# A nanobody against a DnaA N-terminal domain protein

The surface this nanobody covers is built mostly from helices, with exposed aromatic side chains bordered by serines and charged residues. It belongs to a DnaA N-terminal domain-containing protein from an unclassified Methylobacterium. All structures and binding outcomes here come from computation, not measurement.

Target sequence: MHVDESVSGGGGSGGGNGSTEAAAAWGRVKRRLRAELGEDVFASWFARLELDCVVGGTARLTVPTRFLKSWIESHYLDRVLNTFKAEVEEIGRIEVGVRGTTAPVRPTRSRRHASLTLS

Starting nanobody: DVQLVESGGGLVQPGGSLRLSCAYSGSISGDYSMDWYRQAPGKERELVAGIMVRADSAADSTNYADSVKGRFTISRDSAKNTVYLQMNSLKPEDTAVYYCNAKIDVDDEVYSYWGQGTQVTVSS

Structure prediction before any mutation:
Amino acid sequence: MHVDESVSGGGGSGGGNGSTEAAAAWGRVKRRLRAELGEDVFASWFARLELDCVVGGTARLTVPTRFLKSWIESHYLDRVLNTFKAEVEEIGRIEVGVRGTTAPVRPTRSRRHASLTLS
Amino acid sequence: DVQLVESGGGLVQPGGSLRLSCAYSGSISGDYSMDWYRQAPGKERELVAGIMVRADSAADSTNYADSVKGRFTISRDSAKNTVYLQMNSLKPEDTAVYYCNAKIDVDDEVYSYWGQGTQVTVSS
């Protein structure tokens, strides 16, 4: 049995620490998604999905735009969760955030949004 | 403003087929998605299938709920401003009001529009 790693996550290597194991597993998750979705779809939507951290069984992922967040949340959360869980059993939840791609006017962190106004 | 009109619902026997249409008015020049949701009485609205269209991408991205994979197919005809849901091998549990939802990216904000729904009833 690979060792162990119960205390560590870690991409197949040994034991390191949990965040290193989760980061390595994320690489394998992205490769699985690429194989399942095809190169064009993956490059358009998932290549820029990145792991920010894992806290308490939650993997926090980020994307550069709100549209990508919305699409992934509506359509792929379960697939991403199940694929990540197959690599790291402790993952029970996925959250997706938007990276700051605009000049930071410090926002707005509490806003999410859908739009209610289209003028 | 985008308006959506669903059509194609009806009564059909188990094992039968229907094709739903979602026609949209207005111009969509950016990225958008068109999704089908359904809601049976007393249940929450659930995603059935979706298609995401990029303004600058050659390939659409589609996705399906597990309960309909292999039986339902989503597609679009851009010349007619219409998205279709082909429903084959229908089962009584597919009975629901089906709604079309558009999500449109405008200046990094997502705007969401809903149609009024079309009833699908699968009954022997």

Residues are numbered sequentially along each chain, not by an antibody scheme. Mutations are always in the binder, whose variable loops are CDR1, CDR2 and CDR3.

In the starting model, CDR1 and CDR2 cover target Trp45, Phe67 and Trp71, while CDR1 and the framework meet target His75. CDR3 lies across target Arg66, Phe67 and Ser70 and reaches the target's C-terminal tail. This design serves as the best design so far until a mutant scores above it.

## CDR2 and the target's tail

Binder Met52 rests against target Trp45, Phe67 and Trp71, Gly50 grazes target Trp71 and His75, and Tyr113 meets target Leu118. What follows from G50L, M52L and Y113M?

Prediction: The mutant scores below the starting design and cannot be placed reliably on the target. Branched leucine may fit among the rings less well than flexible methionine, or crowd the space beside position 50.

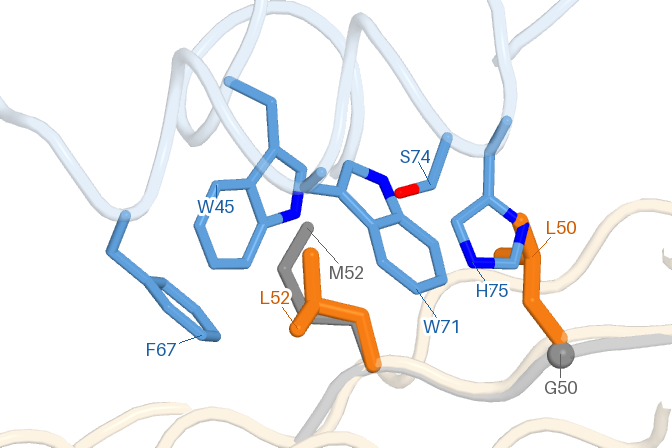
M52L and G50L laid onto the earlier pose near target Trp45, Phe67, Trp71 and His75, with old side chains gray, new ones orange and target residues blue. Each close-up shows one of several predicted models, with close polar atoms joined by dashes; the text goes by what most predictions agree on, which may be fewer bonds.

Binder Arg54 leans on target Trp45, close to the like charge of target Arg48, and Asp105 in CDR3 touches target Phe67. How does M52L fare alongside R54H and D105I?

Prediction: Binding is predicted to worsen, and no dependable pose emerges. Any relief of charge repulsion seems insufficient to offset the rest of the change.

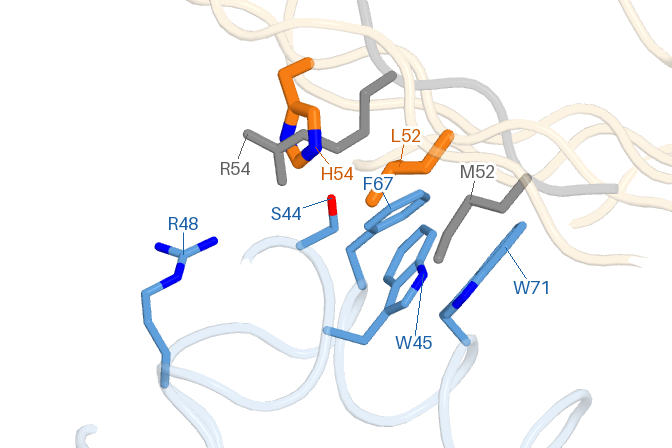
M52L and R54H beside target Trp45, Arg48, Phe67 and Trp71.

Binder Tyr32 in CDR1 only brushes target Phe67, while Tyr111 in CDR3 lies against target Ser115. What do Y32F and Y111N do?

Prediction: The modelled interaction is essentially unchanged, and the starting design stays. Binder Phe32 still brushes the same ring, and Asn111 makes no lasting contact, suggesting that this link to the tail contributes little.

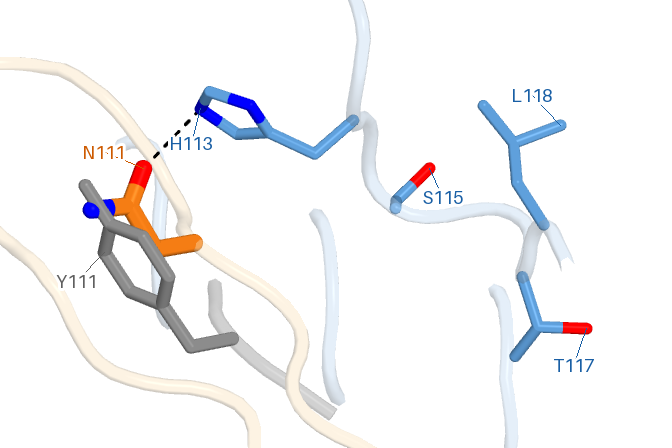
Y111N near target His113, Ser115, Thr117 and Leu118.

Binder Ile51 skims target Trp71, its neighbour Met52 sits on the aromatic patch, and Tyr113 contacts target Leu118. What is the effect of I51W, M52W and Y113F?

Prediction: These mutations are predicted to impair binding. The pose is uncertain, but adjacent tryptophans may be too bulky for the base of CDR2.

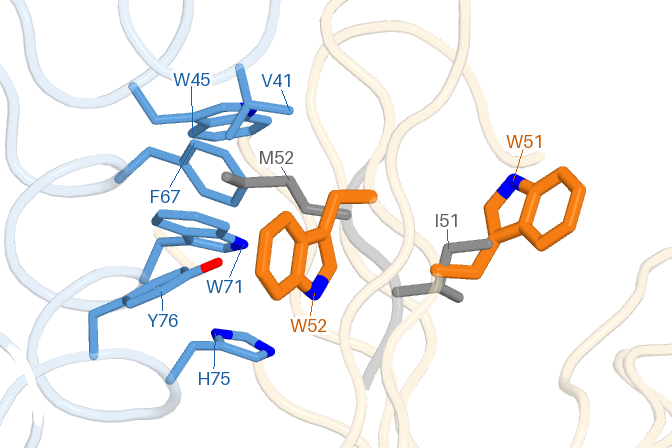
M52W and I51W with target Trp45, Phe67, Trp71 and Tyr76.

## Around target His75 and Ser70

Binder Asp35 in CDR1 hydrogen-bonds to target His75, Asp105 contacts target Phe67, and Tyr111 meets target Ser115. How does a mutant with D35W, D105S and Y111F compare?

Prediction: The modelled interaction gets weaker, with no settled placement. Tryptophan cannot accept a hydrogen bond as aspartate does and needs far more room, which could account for the loss.

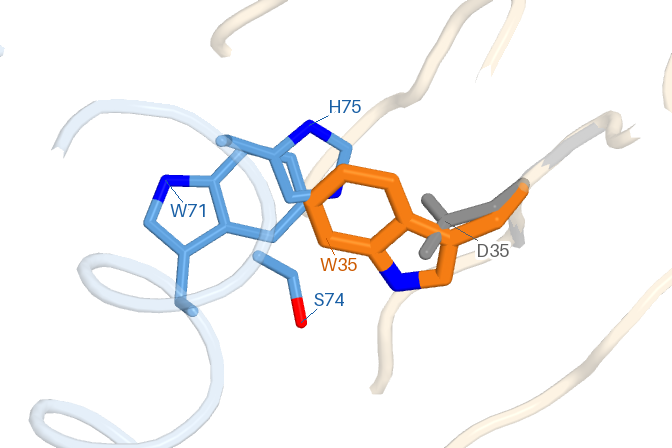
D35W laid onto the earlier pose beside target Trp71, Ser74 and His75.

In CDR3, Lys103 lightly touches target Phe67, Ser70 and Ser74, and Val110 nestles against target Arg66, Phe67 and Ser70. What happens when K103Y and V110I accompany the tail-facing Y111N?

Prediction: This mutant is predicted to bind worse, and its contacts cannot be assigned. Since Y111N is tolerated alongside Y32F, suspicion falls on the ring at position 103 or the extra bulk at 110.

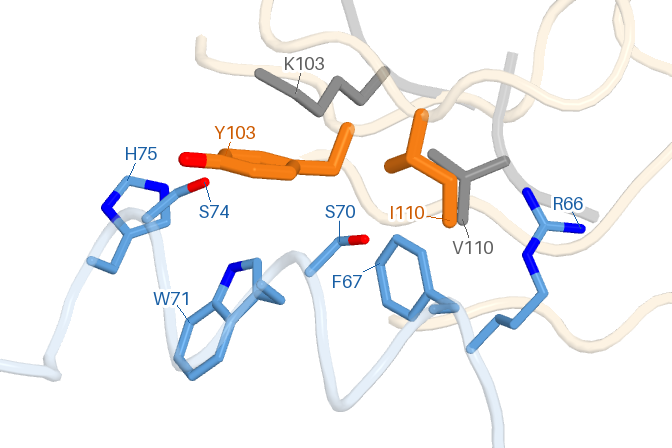
V110I and K103Y near target Arg66, Phe67, Ser70 and Ser74.

## The aromatic patch and its rim

Binder Met52 and Arg54 both contact target Trp45. What if M52R and R54S move the positive charge from one position to the other?

Prediction: The pair scores below the best design so far and yields no trustworthy pose. Arginine can stack on aromatic rings, but burying its charge in place of methionine is probably costly.

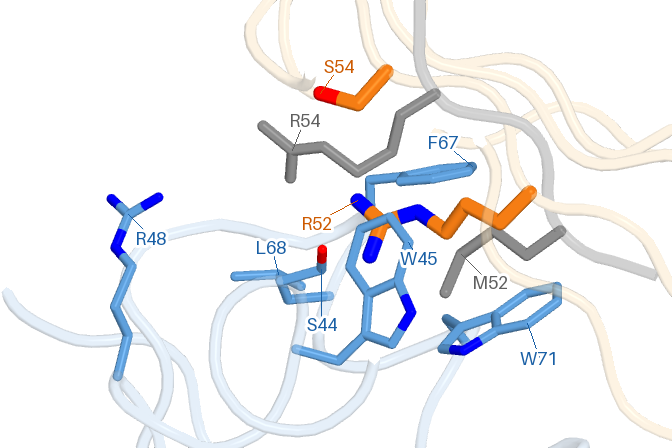
M52R and R54S beside target Trp45, Arg48, Phe67 and Trp71.

Binder Asp31 in CDR1 lies against target Phe67, Arg54 against target Trp45, and Tyr111 against target Ser115. Where do D31L, R54H and Y111T lead?

Prediction: Predicted binding weakens. Leucine might seem a natural partner for phenylalanine, but without a reliable pose the contacts offer no explanation.

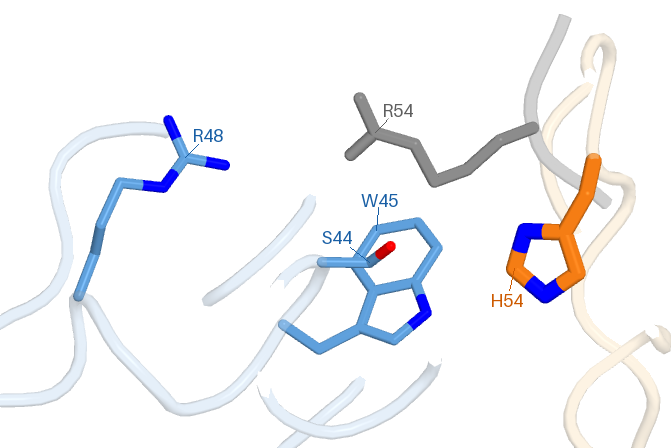
R54H laid onto the earlier pose near target Ser44, Trp45 and Arg48.

Binder Met52 and Asp105 reach target Phe67 from different loops. With binder Arg54 left in place, how do M52R and D105A fare?

Prediction: They are predicted to impair binding, leaving the placement unresolved. This again fits a penalty for charge at position 52, although D105A may share the blame.

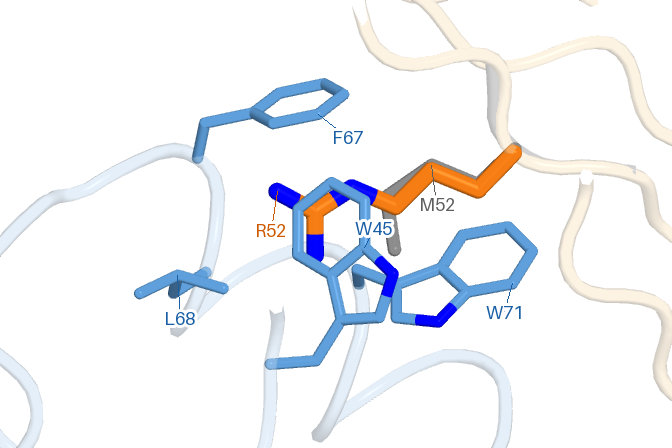
M52R laid onto the earlier pose among target Trp45, Phe67, Leu68 and Trp71.

Binder Glu109 in CDR3 forms a salt bridge with target Arg66, while Arg54 and Asp105 touch target Trp45 and Phe67, respectively. What comes of making them nonpolar with R54I, D105I and E109A?

Prediction: The result is a weaker modelled interaction with no clear geometry. Losing the salt bridge is a plausible cause, though it cannot be separated from the other changes.

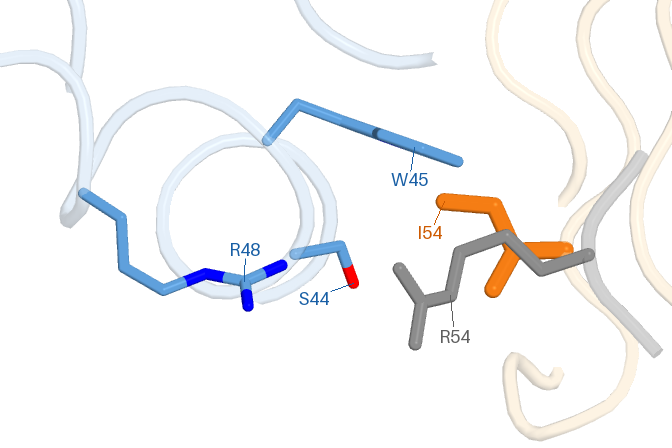
R54I laid onto the earlier pose beside target Ser44, Trp45 and Arg48.

Binder Asp31 contacts target Phe67, and Tyr111 contacts target Ser115. What does leucine at both sites, D31L and Y111L, do?

Prediction: The mutant scores below the starting design, and its pose is in doubt. Because position 111 can lose its contact harmlessly, D31L is the likelier cause.

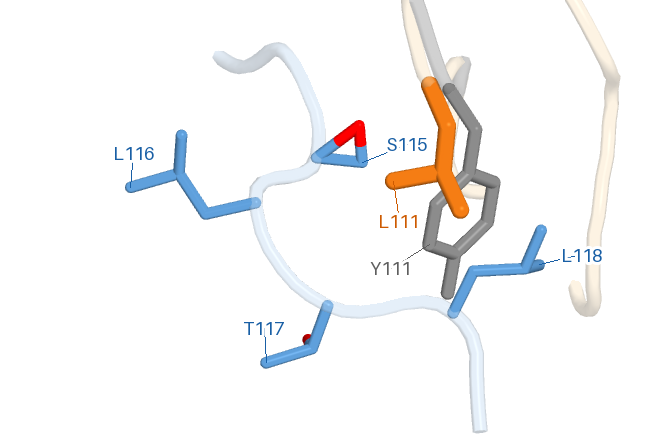
Y111L laid onto the earlier pose near target Ser115, Leu116, Thr117 and Leu118.

Binder Met52 covers the aromatic patch, and Arg54 sits by target Trp45 and Arg48. How does M52R combine with R54L?

Prediction: Worse binding is expected, and the model finds no firm placement. Every mutant carrying M52R scores lower, so this result says little about R54L itself.

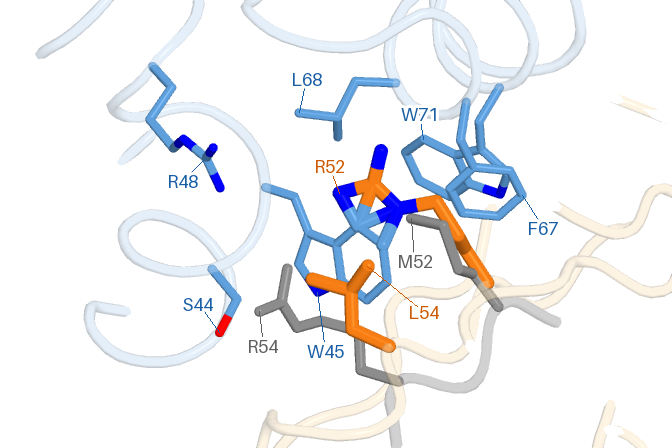
M52R and R54L with target Ser44, Trp45, Arg48 and Phe67.

Binder Asp31 and Val110 both touch target Phe67, and Tyr111 reaches target Ser115. What is the outcome of D31N, V110P and Y111R?

Prediction: The combination is predicted to impair binding and gives no usable pose. Proline could distort CDR3, and the new arginine might be unwelcome in a loop that passes target Arg66.

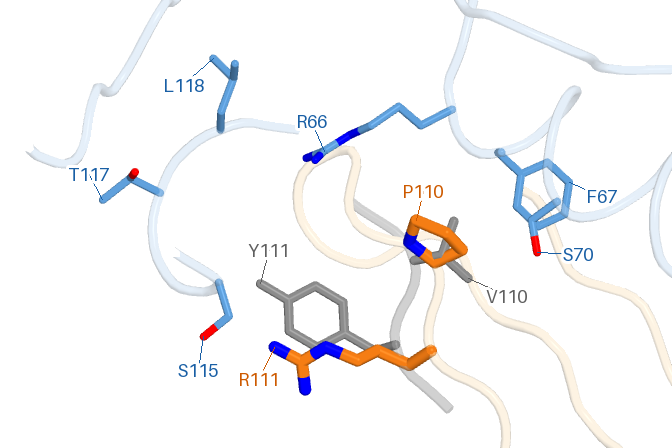
V110P and Y111R near target Arg66, Phe67, Ser70 and Ser115.

## The edges at target Ser44, Asp40 and Ser74

In CDR2, Arg54 touches target Trp45 near target Arg48, and Ser57 has no stable partner. Binder Lys103 only grazes target Phe67, Ser70 and Ser74. What do R54L, S57Y and K103R bring?

Prediction: The modelled interaction gets much stronger, and this mutant becomes the best design so far. Binder Leu54 lies against target Ser44 and Phe67, Tyr57 also meets target Ser44, and Arg103 hydrogen-bonds to target Ser74. Elsewhere, binder Ser33, Asp35 and Met52 gain close contact with target Phe67, His75 and Leu68, respectively.

Leucine probably removes repulsion, tyrosine adds surface, and arginine offers a longer reach for hydrogen bonding than lysine. None can be credited alone, and earlier mutants show that replacing binder Arg54 does not guarantee a gain.

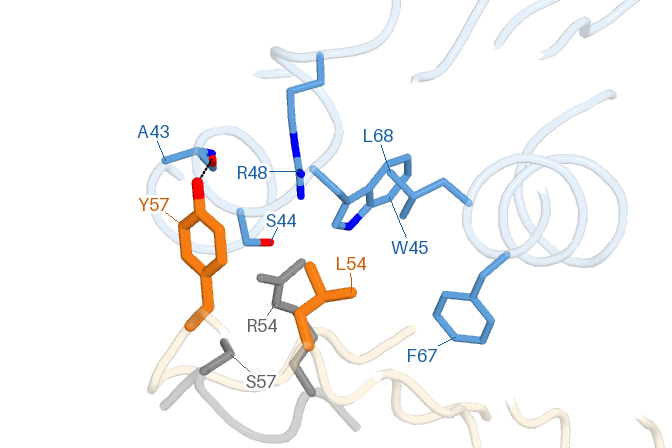
R54L and S57Y beside target Ser44, Trp45, Arg48 and Phe67.

With those mutations carried forward, binder Gly30 in CDR1 makes no consistent contact, and Ala59 in CDR2 just reaches target Asp40. How do G30M and A59T compare?

Prediction: They are predicted to improve binding, and both join the best design so far. Binder Thr59 now rests against target Asp40, while Met30 finds no regular partner. The larger, polar threonine may suit this acidic edge, though an indirect effect of methionine on CDR1 remains possible.

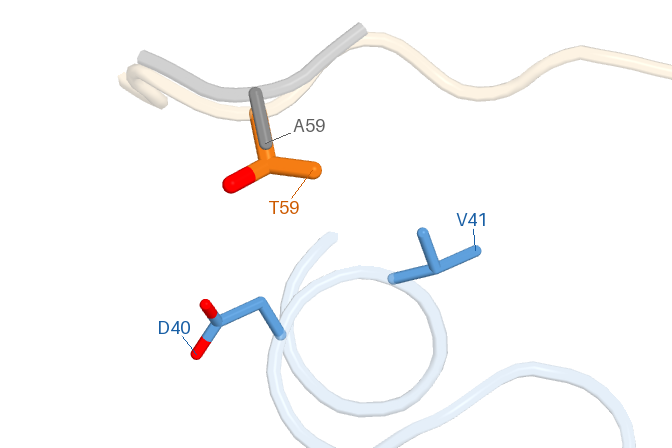
A59T near target Asp40 and Val41, with the old binder laid onto the new pose.

## Along the helix from target Phe67 to His75

Binder Asp35 lies against target His75 and hydrogen-bonds to it, while Arg103 bonds to target Ser74. What happens with D35N and R103V?

Prediction: This mutant scores far below the best design so far. Binder Asn35 keeps the hydrogen bond but not the close packing, Val103 touches target Phe67 instead of Ser74, and binder Thr59 loses target Asp40. Valine's side chain cannot hydrogen-bond, a likely cost, although removing the charge at position 35 may also matter.

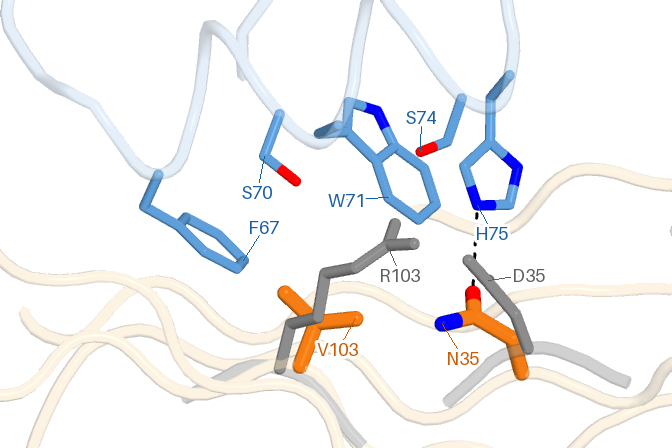
R103V and D35N with target Phe67, Trp71, Ser74 and His75.

Binder Met30 has no persistent contact, Tyr57 leans on target Ser44, and Arg103 bonds to target Ser74. What follows from M30G, Y57V and R103L?

Prediction: The mutant is predicted to bind far worse. The pose shifts, with binder Gly30 still unengaged, Val57 only skimming target Ser44 and Arg48, and Leu103 against target Ser70. Binder Leu54 and Thr59 lose target Ser44 and Asp40, respectively, and binder Asn63 loses its hydrogen bond to the target His75 side chain.

A new salt bridge from binder Asp56 to target Arg48 and a backbone hydrogen bond between binder Asp108 and target Arg66 do not compensate. The longer side chains at 57 and 103 may help hold the binder's orientation.

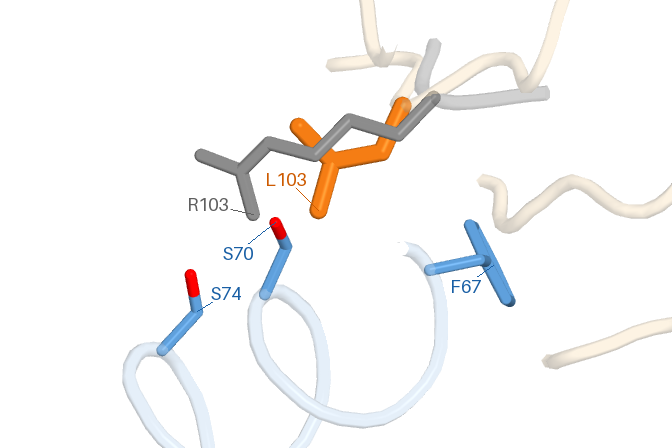
R103L beside target Phe67, Ser70 and Ser74.

Binder Ser33 in CDR1 sits against target Phe67 and Trp71. In CDR2, Asp56 lacks a steady partner and Tyr57 meets target Ser44. What is the effect of S33L, D56H and Y57I?

Prediction: The modelled interaction gets much weaker. Binder Leu33 reaches target Ser70 as well as both rings, but neither His56 nor Ile57 holds a contact, and the binder moves. Its Met52, Leu54 and Thr59 part from target Leu68, Ser44 and Asp40, respectively.

In exchange, binder Ser61 settles against target Trp45, Arg103 bonds to the backbone of target Ser70, and Asp108 forms a salt bridge with target Arg66. Leucine may wedge the surfaces apart where serine fits, and losing the tyrosine may loosen CDR2.

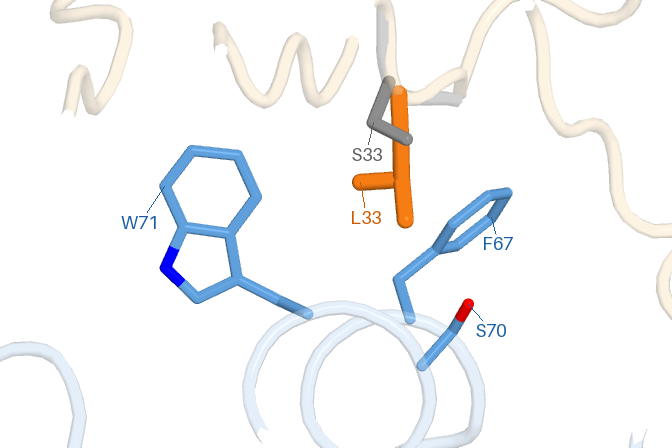
S33L near target Phe67, Ser70 and Trp71, with the old binder laid onto the new pose.

## The whole interface

The best design overall carries G30M, R54L, S57Y, A59T and K103R. It is predicted to bind far better than the starting nanobody, and its interface is modelled with confidence.

Final sequence: DVQLVESGGGLVQPGGSLRLSCAYSGSISMDYSMDWYRQAPGKERELVAGIMVLADYATDSTNYADSVKGRFTISRDSAKNTVYLQMNSLKPEDTAVYYCNARIDVDDEVYSYWGQGTQVTVSS

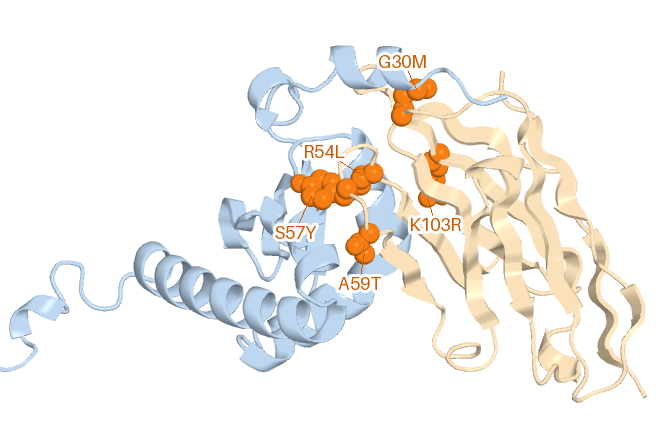
The final complex, with the target pale blue, the binder pale orange and side chains that differ from the start as orange spheres.

The predictions favor a binder that fits closely over target Trp45, Phe67, Leu68 and Trp71, with flexible, nonpolar methionine at binder position 52 and small serine at 33. Binder Asp31, Asp105 and Val110 complete the surround of target Phe67. Every mutant that alters one of these positions scores lower, though always with other mutations present.

Toward target Ser44 and Asp40, the favored CDR2 has uncharged leucine at 54, aromatic tyrosine at 57 and threonine at 59. Along the helix, the models prefer polar partners: a long hydrogen-bond donor, binder Arg103, for target Ser74, binder Asp35 and framework Asn63 for target His75, and acidic binder Glu109 for target Arg66. Contact with the target's tail appears dispensable and is absent from the final interface.

The same predictions argue against charge, branching or a large ring at binder position 52, extra bulk at 33 or 35, and aliphatic replacements at 57 or 103. They also disfavor gaining a new salt bridge at the price of a pose that pulls CDR2 away from target Ser44 and Asp40.